Student: A tryptophan sits in a strand at this site on YoeB, a putative bacterial mRNA interferase. What does an antibody Fv need to fit around it?
The target sequence: MPSDERPLKLTWTLAAWEDYQYWQSQDKKTLKRINALIQDCLRHPFEGIGKPEPLRENLSGFWSRRIDETHRLVYCVDGEALVVIACRYHY
The starting Fv: VH: QVQLVQSGAEVKKPGSSVKVSCKASGGTSGLNFFGWVRQAPGQGLEWVGSVSVNSGRTNYARKFQGRVTITADKSSNIAYMELTSLRFEDTAVYYCARENFPIVVGSDDYDYGPSDVWGQGTTVTVSS VL: QSALTQPPSASGSPGQSVTISCTGTYNDIRGLNFFSWYQQHAGKVPKLMIFEDKFRPSGVPDRFSGSKSGNTASLTVSGLQAEDEADYYCSSGIAFFRGLVFGGGTKLTVL

A model of the two together, with the target as the first chain:
Amino acid sequence: MPSDERPLKLTWTLAAWEDYQYWQSQDKKTLKRINALIQDCLRHPFEGIGKPEPLRENLSGFWSRRIDETHRLVYCVDGEALVVIACRYHY
Amino acid sequence: QVQLVQSGAEVKKPGSSVKVSCKASGGTSGLNFFGWVRQAPGQGLEWVGSVSVNSGRTNYARKFQGRVTITADKSSNIAYMELTSLRFEDTAVYYCARENFPIVVGSDDYDYGPSDVWGQGTTVTVSS
Amino acid sequence: QSALTQPPSASGSPGQSVTISCTGTYNDIRGLNFFSWYQQHAGKVPKLMIFEDKFRPSGVPDRFSGSKSGNTASLTVSGLQAEDEADYYCSSGIAFFRGLVFGGGTKLTVL
Repeated sequence: MPSDERPLKLTWTLAAWEDYQYWQSQDKKTLKRINALIQDCLRHPFEGIGKPEPLRENLSGFWSRRIDETHRLVYCVDGEALVVIACRYHY
Repeated sequence: QVQLVQSGAEVKKPGSSVKVSCKASGGTSGLNFFGWVRQAPGQGLEWVGSVSVNSGRTNYARKFQGRVTITADKSSNIAYMELTSLRFEDTAVYYCARENFPIVVGSDDYDYGPSDVWGQGTTVTVSS
Repeated sequence: QSALTQPPSASGSPGQSVTISCTGTYNDIRGLNFFSWYQQHAGKVPKLMIFEDKFRPSGVPDRFSGSKSGNTASLTVSGLQAEDEADYYCSSGIAFFRGLVFGGGTKLTVL
């Protein structure tokens, strides 16, 4: 985990950013949940709210947290970046 | 803006090893990977593996697991691909490539769309 | 390991539209398996045309479009021009070259 002196940089794939914009226009409650998950990821990427779990096989190195029964926040850490891969649908 | 220059052609015997270098000129502030792709004569593209410049994390195609090592030197901006136990079917042009895919929110400015850059290719010929 | 199937060839006349398919055997209902398309003219290095299923890099004309339905990606070239004659490769994987697999390629001929 990076130190408090150099926090993780929040980074998005274009697909993930498109998912985020979808929630901005469609569902304020879900957006608030996603924001809480992201804030928690920035503090401790591999533990905390949303039942963080590592993904396997061709997704090894990625992590998932639960947004709700249908949707997941999928992300990884690469150096000093927290990279959001998706925040809509279930992988 | 960014250019990739690869080391020169190699002729190798079966069972030997080859190490190809790829030097990037110019930098990037986003996610930064070197990928290696090969193309045998008259054939299609085949992914070999990749390395993250920022973290050093590698991923290899299953076909090459155990025979390939990919590294990157962040300070010199050079990536290397070493392939061991060479076989005749390893004869190919080996390309390095870089792709950047980030939007970074609340951090340094950078291009947010992908920009692929390919090296010129390095011909490796395996013959007895 | 997953495989990507492309037709070996495709053709069209100038001004027409051509669609090249790319079908994976690997499960993409997870939503994380991104498709990309690469163009390669004879004797040249490949060039990225489409990434993350549907996005175009800067400098790629909007007559190139990508889509995905289930485990099949499609590249559509509209307003076909002579310079579009090339080999086209799909790939699937995630944005960091992770798990990247290439299709066998499609030779596009402009008649």

Tutor: Every structure and outcome here comes from computer prediction, not measurement. That tryptophan is target W12. Binder residues carry HC or LC, for heavy or light chain, and numbering runs sequentially along each chain.

Student: The first trial pairs HC L31A with LC R30I. The leucine rests on target V83, and the arginine grazes N58, L59 and Y91. What happens?

Tutor: The pair is predicted to be tolerated, with no real change, so the start remains the running best. HC A31 has no stable contact and LC I30 only brushes H90, suggesting neither original side chain is essential here.

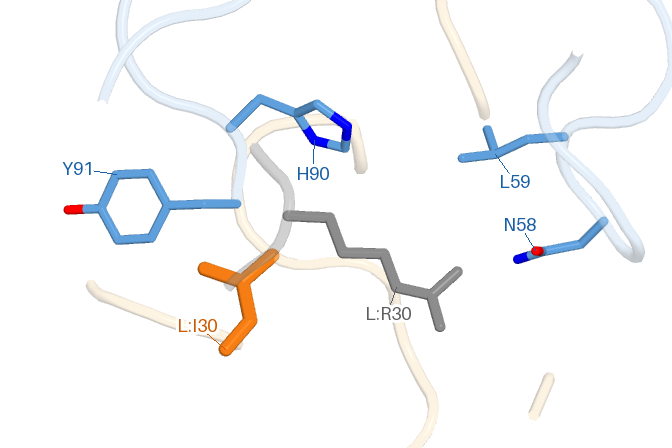
LC R30I near target N58, L59, H90 and Y91, with the old side chain gray, the new one orange and target residues blue. The close-ups each come from a single predicted structure, whose polar contacts are dashed; the discussion ignores those that don't recur across predictions.

Student: What about LC F55L and LC I94F, which replace residues lying against target L14 and F62, respectively?

Tutor: Predicted affinity is far lower. No reliable binding arrangement emerges, so there are no contacts to explain it. Both swaps stay hydrophobic, which hints that shape matters at one position or both.

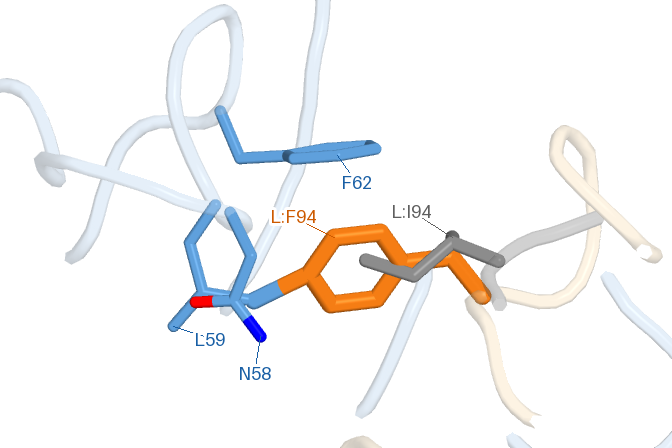
LC I94F beside target N58, L59 and F62.

Student: Next come LC R30G, K54S and F96L. The arginine skims the target, the lysine forms a salt bridge with E18, and the phenylalanine covers F62, C76 and V83.

Tutor: This set is predicted to be damaging. LC L96 still meets F62 and reaches I85, while G30 grazes H90 and Y91. LC S54 loses the salt bridge, a plausible cause, and LC E52 loses its hydrogen bond to the L14 backbone.

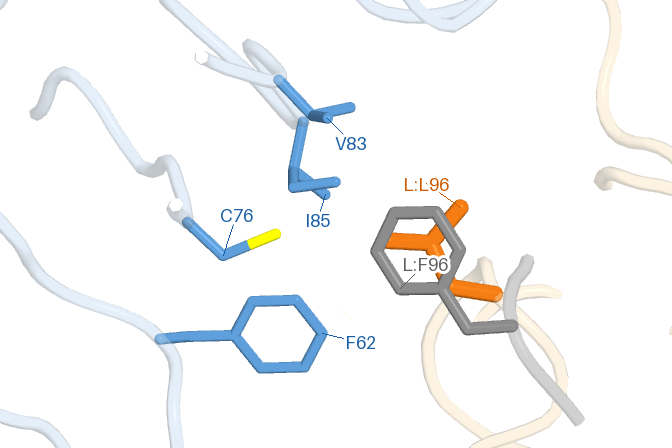
LC F96L among target F62, C76, V83 and I85.

Student: And HC R57K with HC P102F? The arginine hydrogen-bonds to the target V77 backbone, and the proline, in CDR-H3, hardly reaches T11 and W12.

Tutor: Predicted affinity is higher, making this the running best. HC K57 keeps the bond, F102 lies across T11, T13 and V83, and V105 gains contact with L10. The ring may bury more surface, but the two swaps share the credit.

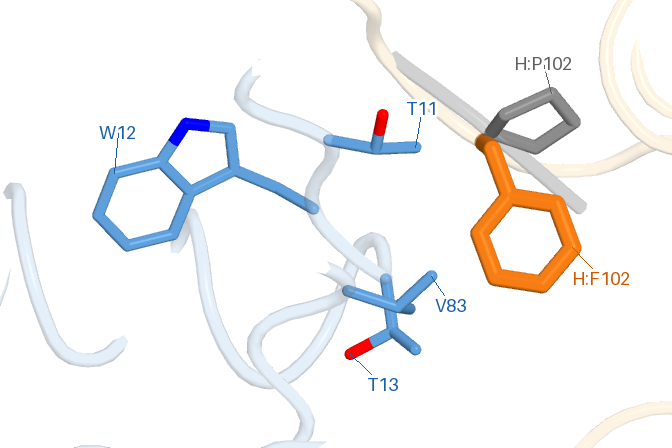
HC P102F next to target T11, W12, T13 and V83.

Student: Onto that go HC G106L, LC K54S and LC F96L. Of the old residues, only the lysine now has a steady partner, target E18.

Tutor: Together they lower predicted affinity, and are dropped. HC L106 finds no partner, LC L96 merely brushes C76 and D78, and HC V105 leaves L10. The E18 salt bridge is missing again and remains a suspect.

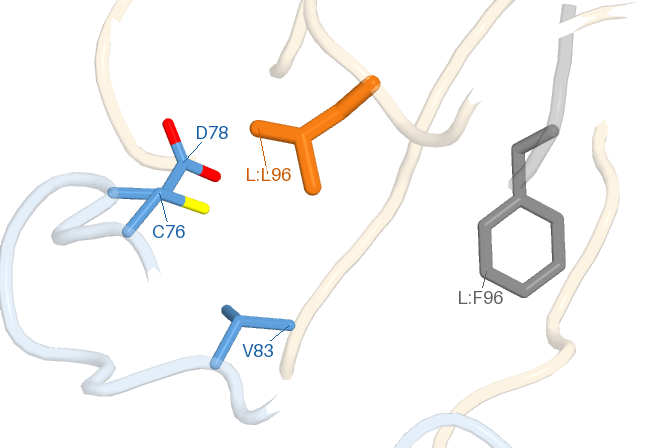
LC F96L near target C76, D78 and V83, with the old binder laid onto the new pose.

Student: Suppose HC F102G removes the ring from target T11, T13 and V83, while LC L32I alters the leucine on L59 and Y91?

Tutor: Predicted affinity is about level, and the running best stands. HC G102 only grazes T11 and W12, and LC I32 contacts L59 and I85. Either the ring matters less than its contacts suggest, or the isoleucine compensates.

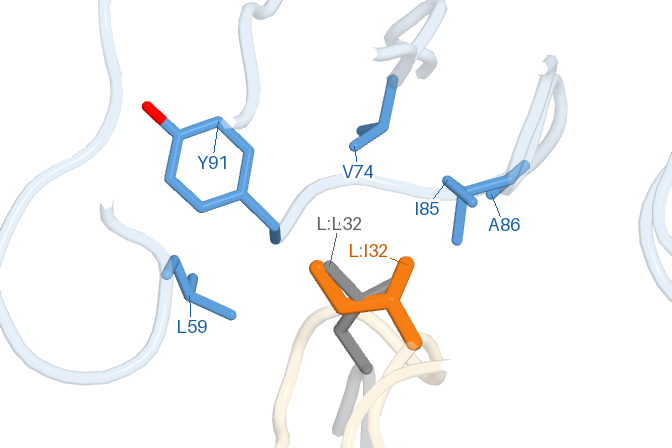
LC L32I amid target L59, V74, I85, A86 and Y91.

Student: How about HC S55Y with LC G31S? The serine hydrogen-bonds to target D78, and the glycine lightly touches Y91.

Tutor: The prediction is that they are damaging. HC Y55 leans on D78 and G79 without the hydrogen bond, LC S31 skims H90 and Y91, and HC V105 again leaves L10. A short serine probably positions its hydroxyl better for the aspartate.

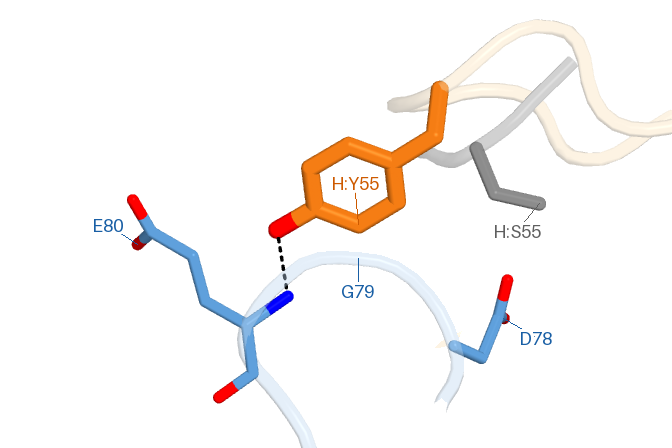
HC S55Y by target D78, G79 and E80.

Student: Now HC F33N, HC I103F and LC F55L. HC F33 grazes target D78, I103 bonds backbone to backbone with W12 and contacts L14 and W17, and LC F55 covers L14 and A15.

Tutor: Predicted affinity comes out much lower. HC F103 keeps those contacts and also presses on W12, but N33 has no partner, LC L55 retains only L14, and the E18 salt bridge breaks. The bulkier ring may displace its neighbours, though LC F55L also features in an earlier large drop.

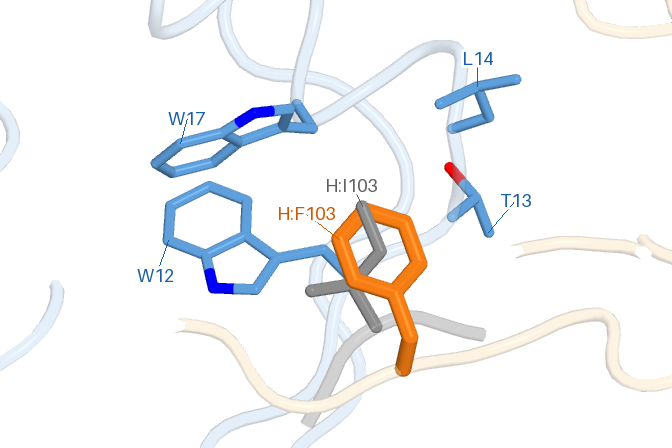
HC I103F against target W12, T13, L14 and W17.

Student: What of HC Y112N, LC F96L and LC G99N? None of the three old residues holds a steady target contact in the running best.

Tutor: They are predicted to be strongly advantageous and are carried forward. LC N99 hydrogen-bonds to the N58 backbone, L96 settles on C76, and L32 and A95 gain contact with V74 and I85. HC N112 has no stable partner. The new bond may anchor CDR-L3, though no swap is isolated. The result also suggests that LC F96L alone does not explain the earlier drops.

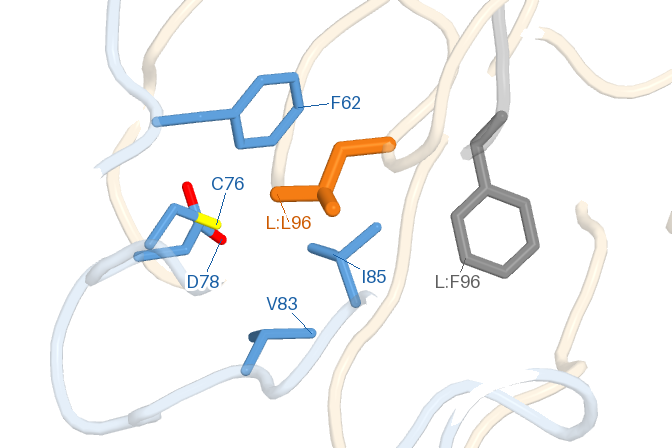
LC F96L with target F62, C76, D78, V83 and I85.

Student: From there, consider LC E52M, K54R and L96I. The glutamate hydrogen-bonds to the backbone of target L14 and A15, the lysine pairs with E18, and the leucine sits on C76.

Tutor: The trio is predicted to be severely damaging, and no trustworthy complex appears. Methionine cannot replace a carboxylate as an acceptor for backbone amides, so I suspect LC E52M, but without contacts that is only inference.

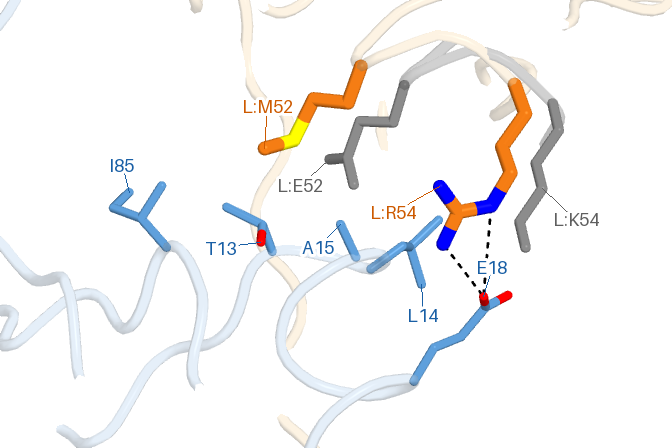
LC E52M and K54R near target T13, L14, A15, E18 and I85.

Student: And LC L32S with LC K54H? The leucine nestles against target L59, V74 and H90, and the lysine bridges to E18.

Tutor: Far lower predicted affinity results. LC S32 keeps only L59, and H54 scarcely reaches E18. Serine is small and polar for that hydrophobic patch, and histidine is shorter than lysine and mostly uncharged, so both may contribute.

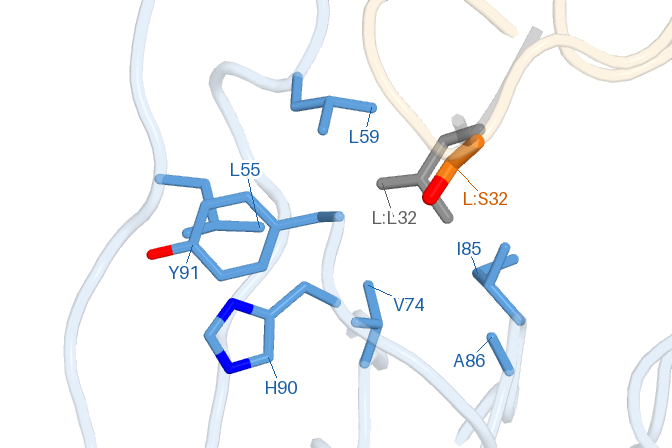
LC L32S facing target L55, L59, V74, I85, A86, H90 and Y91.

Student: Then there are HC F102K, HC V104S and LC N99P. The ring lies on target T11, T13 and V83, the valine meets K9, and the asparagine bonds to N58.

Tutor: Predicted affinity is lower by a wide margin. HC K102 and LC P99 have no stable contacts, and HC S104 just brushes W12 and W17. Backbone bonds from HC V105 to L10 and from K57 to V77 also go. Since glycine at HC 102 is tolerated in its pairing, losing the ring is probably not the whole explanation.

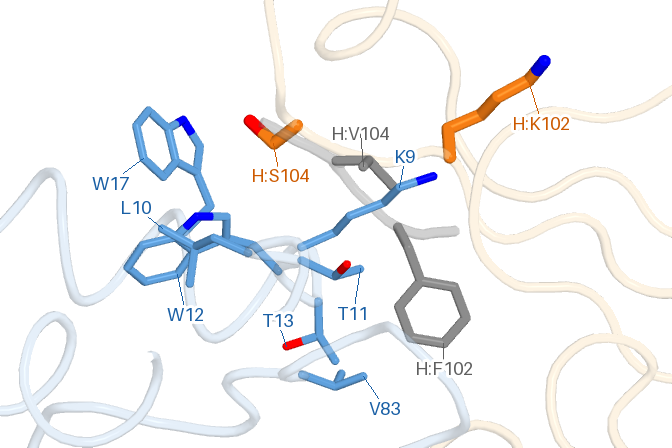
HC F102K and V104S along target K9, L10, T11, W12, T13, W17 and V83.

Student: What do HC S52H and LC R98I do? The serine hydrogen-bonds to target D78, while the arginine bonds to the N58 and S60 backbone and lies against F62.

Tutor: They are predicted to be very damaging, leaving no dependable structure to inspect. Isoleucine's side chain cannot donate hydrogen bonds, and histidine may crowd D78, but either explanation is conjecture.

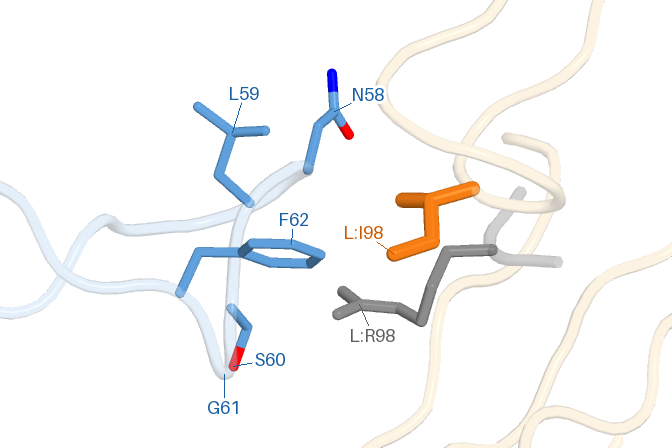
LC R98I beside target N58, L59, S60, G61 and F62.

Student: Take HC F33Y, S55P and I103V. The phenylalanine skims target D78, the serine bonds to it, and the isoleucine bonds to W12 while fitting against W12, L14 and W17.

Tutor: Here too predicted affinity is much lower. HC V103 keeps the backbone bond but loses the hydrophobic contacts. P55 only grazes G79, Y33 has no partner, and K57 releases V77. The cost probably comes from loosening both the tryptophan region and the grip around D78.

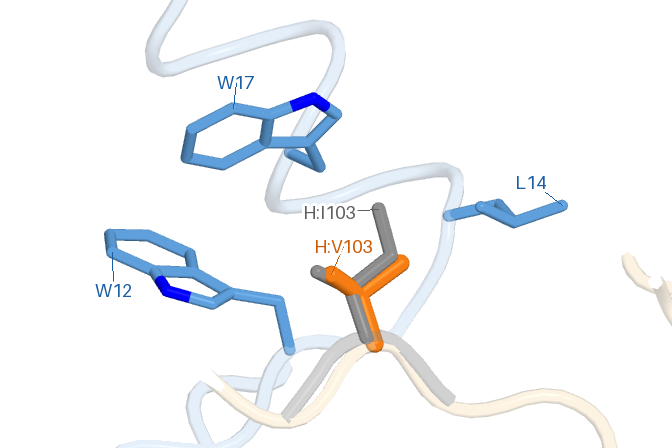
HC I103V near target W12, L14 and W17.

Student: And HC F33S with HC F101K? The first ring barely reaches target D78, and the second brushes W12, T13 and L14.

Tutor: The pair is predicted to be highly damaging. HC S33 has no steady contact and K101 grazes L14, while LC F55 leaves A15 and LC A95 leaves I85. These modest changes hardly explain the drop, so perhaps the rings support the binder's own loops.

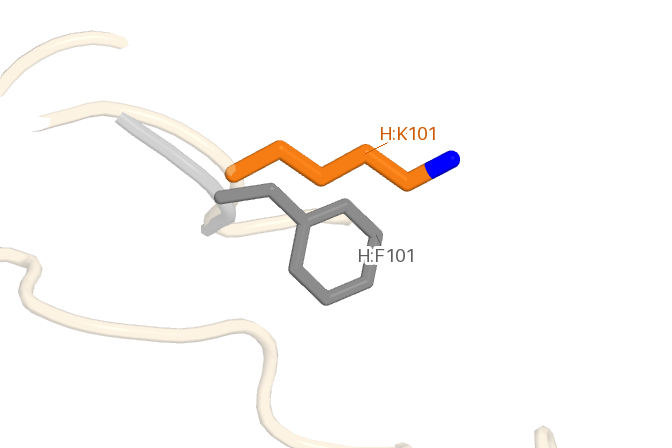
HC F101K, with no target residue close enough to be drawn.

Student: Which design is the overall best?

Tutor: The one carrying HC R57K, P102F and Y112N with LC F96L and G99N. Its predicted affinity is far higher than the start's, and its interface is modelled with confidence.
Its sequence: VH: QVQLVQSGAEVKKPGSSVKVSCKASGGTSGLNFFGWVRQAPGQGLEWVGSVSVNSGKTNYARKFQGRVTITADKSSNIAYMELTSLRFEDTAVYYCARENFFIVVGSDDYDNGPSDVWGQGTTVTVSS VL: QSALTQPPSASGSPGQSVTISCTGTYNDIRGLNFFSWYQQHAGKVPKLMIFEDKFRPSGVPDRFSGSKSGNTASLTVSGLQAEDEADYYCSSGIALFRNLVFGGGTKLTVL

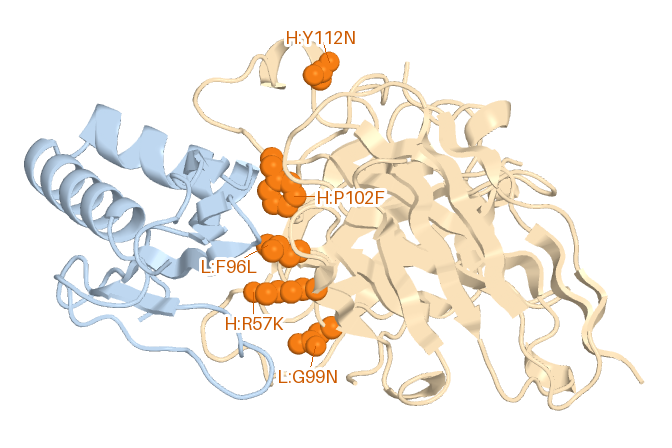
The whole final complex, with the target pale blue, the binder pale orange and side chains that differ from the start as orange spheres.

Student: So what does this target want from a binder?

Tutor: The predictions favor backbone pairing of HC I103 and V105 with target W12 and L10, with isoleucine filling the space by W12, L14 and W17. At the target helix they favor acidic LC E52 for the L14 and A15 backbone, aromatic LC F55 over those residues, and positive LC K54 for E18.

Target D78 appears to suit the small hydroxyls of HC S52 and S55, and the V77 backbone a donor such as HC K57. The N58 and S60 backbone takes donors too, LC R98 and N99. Aliphatic side chains at LC 32, 94 and 96 cover the hydrophobic surface of L59, F62, V74 and C76, while HC 31 and 102 look more forgiving.

The predictions discourage removing those polar partners, making LC 32 small and polar, resizing HC I103, or replacing HC F33, HC F101 and LC F55. Every trial combines swaps, so each preference for a single position remains an inference.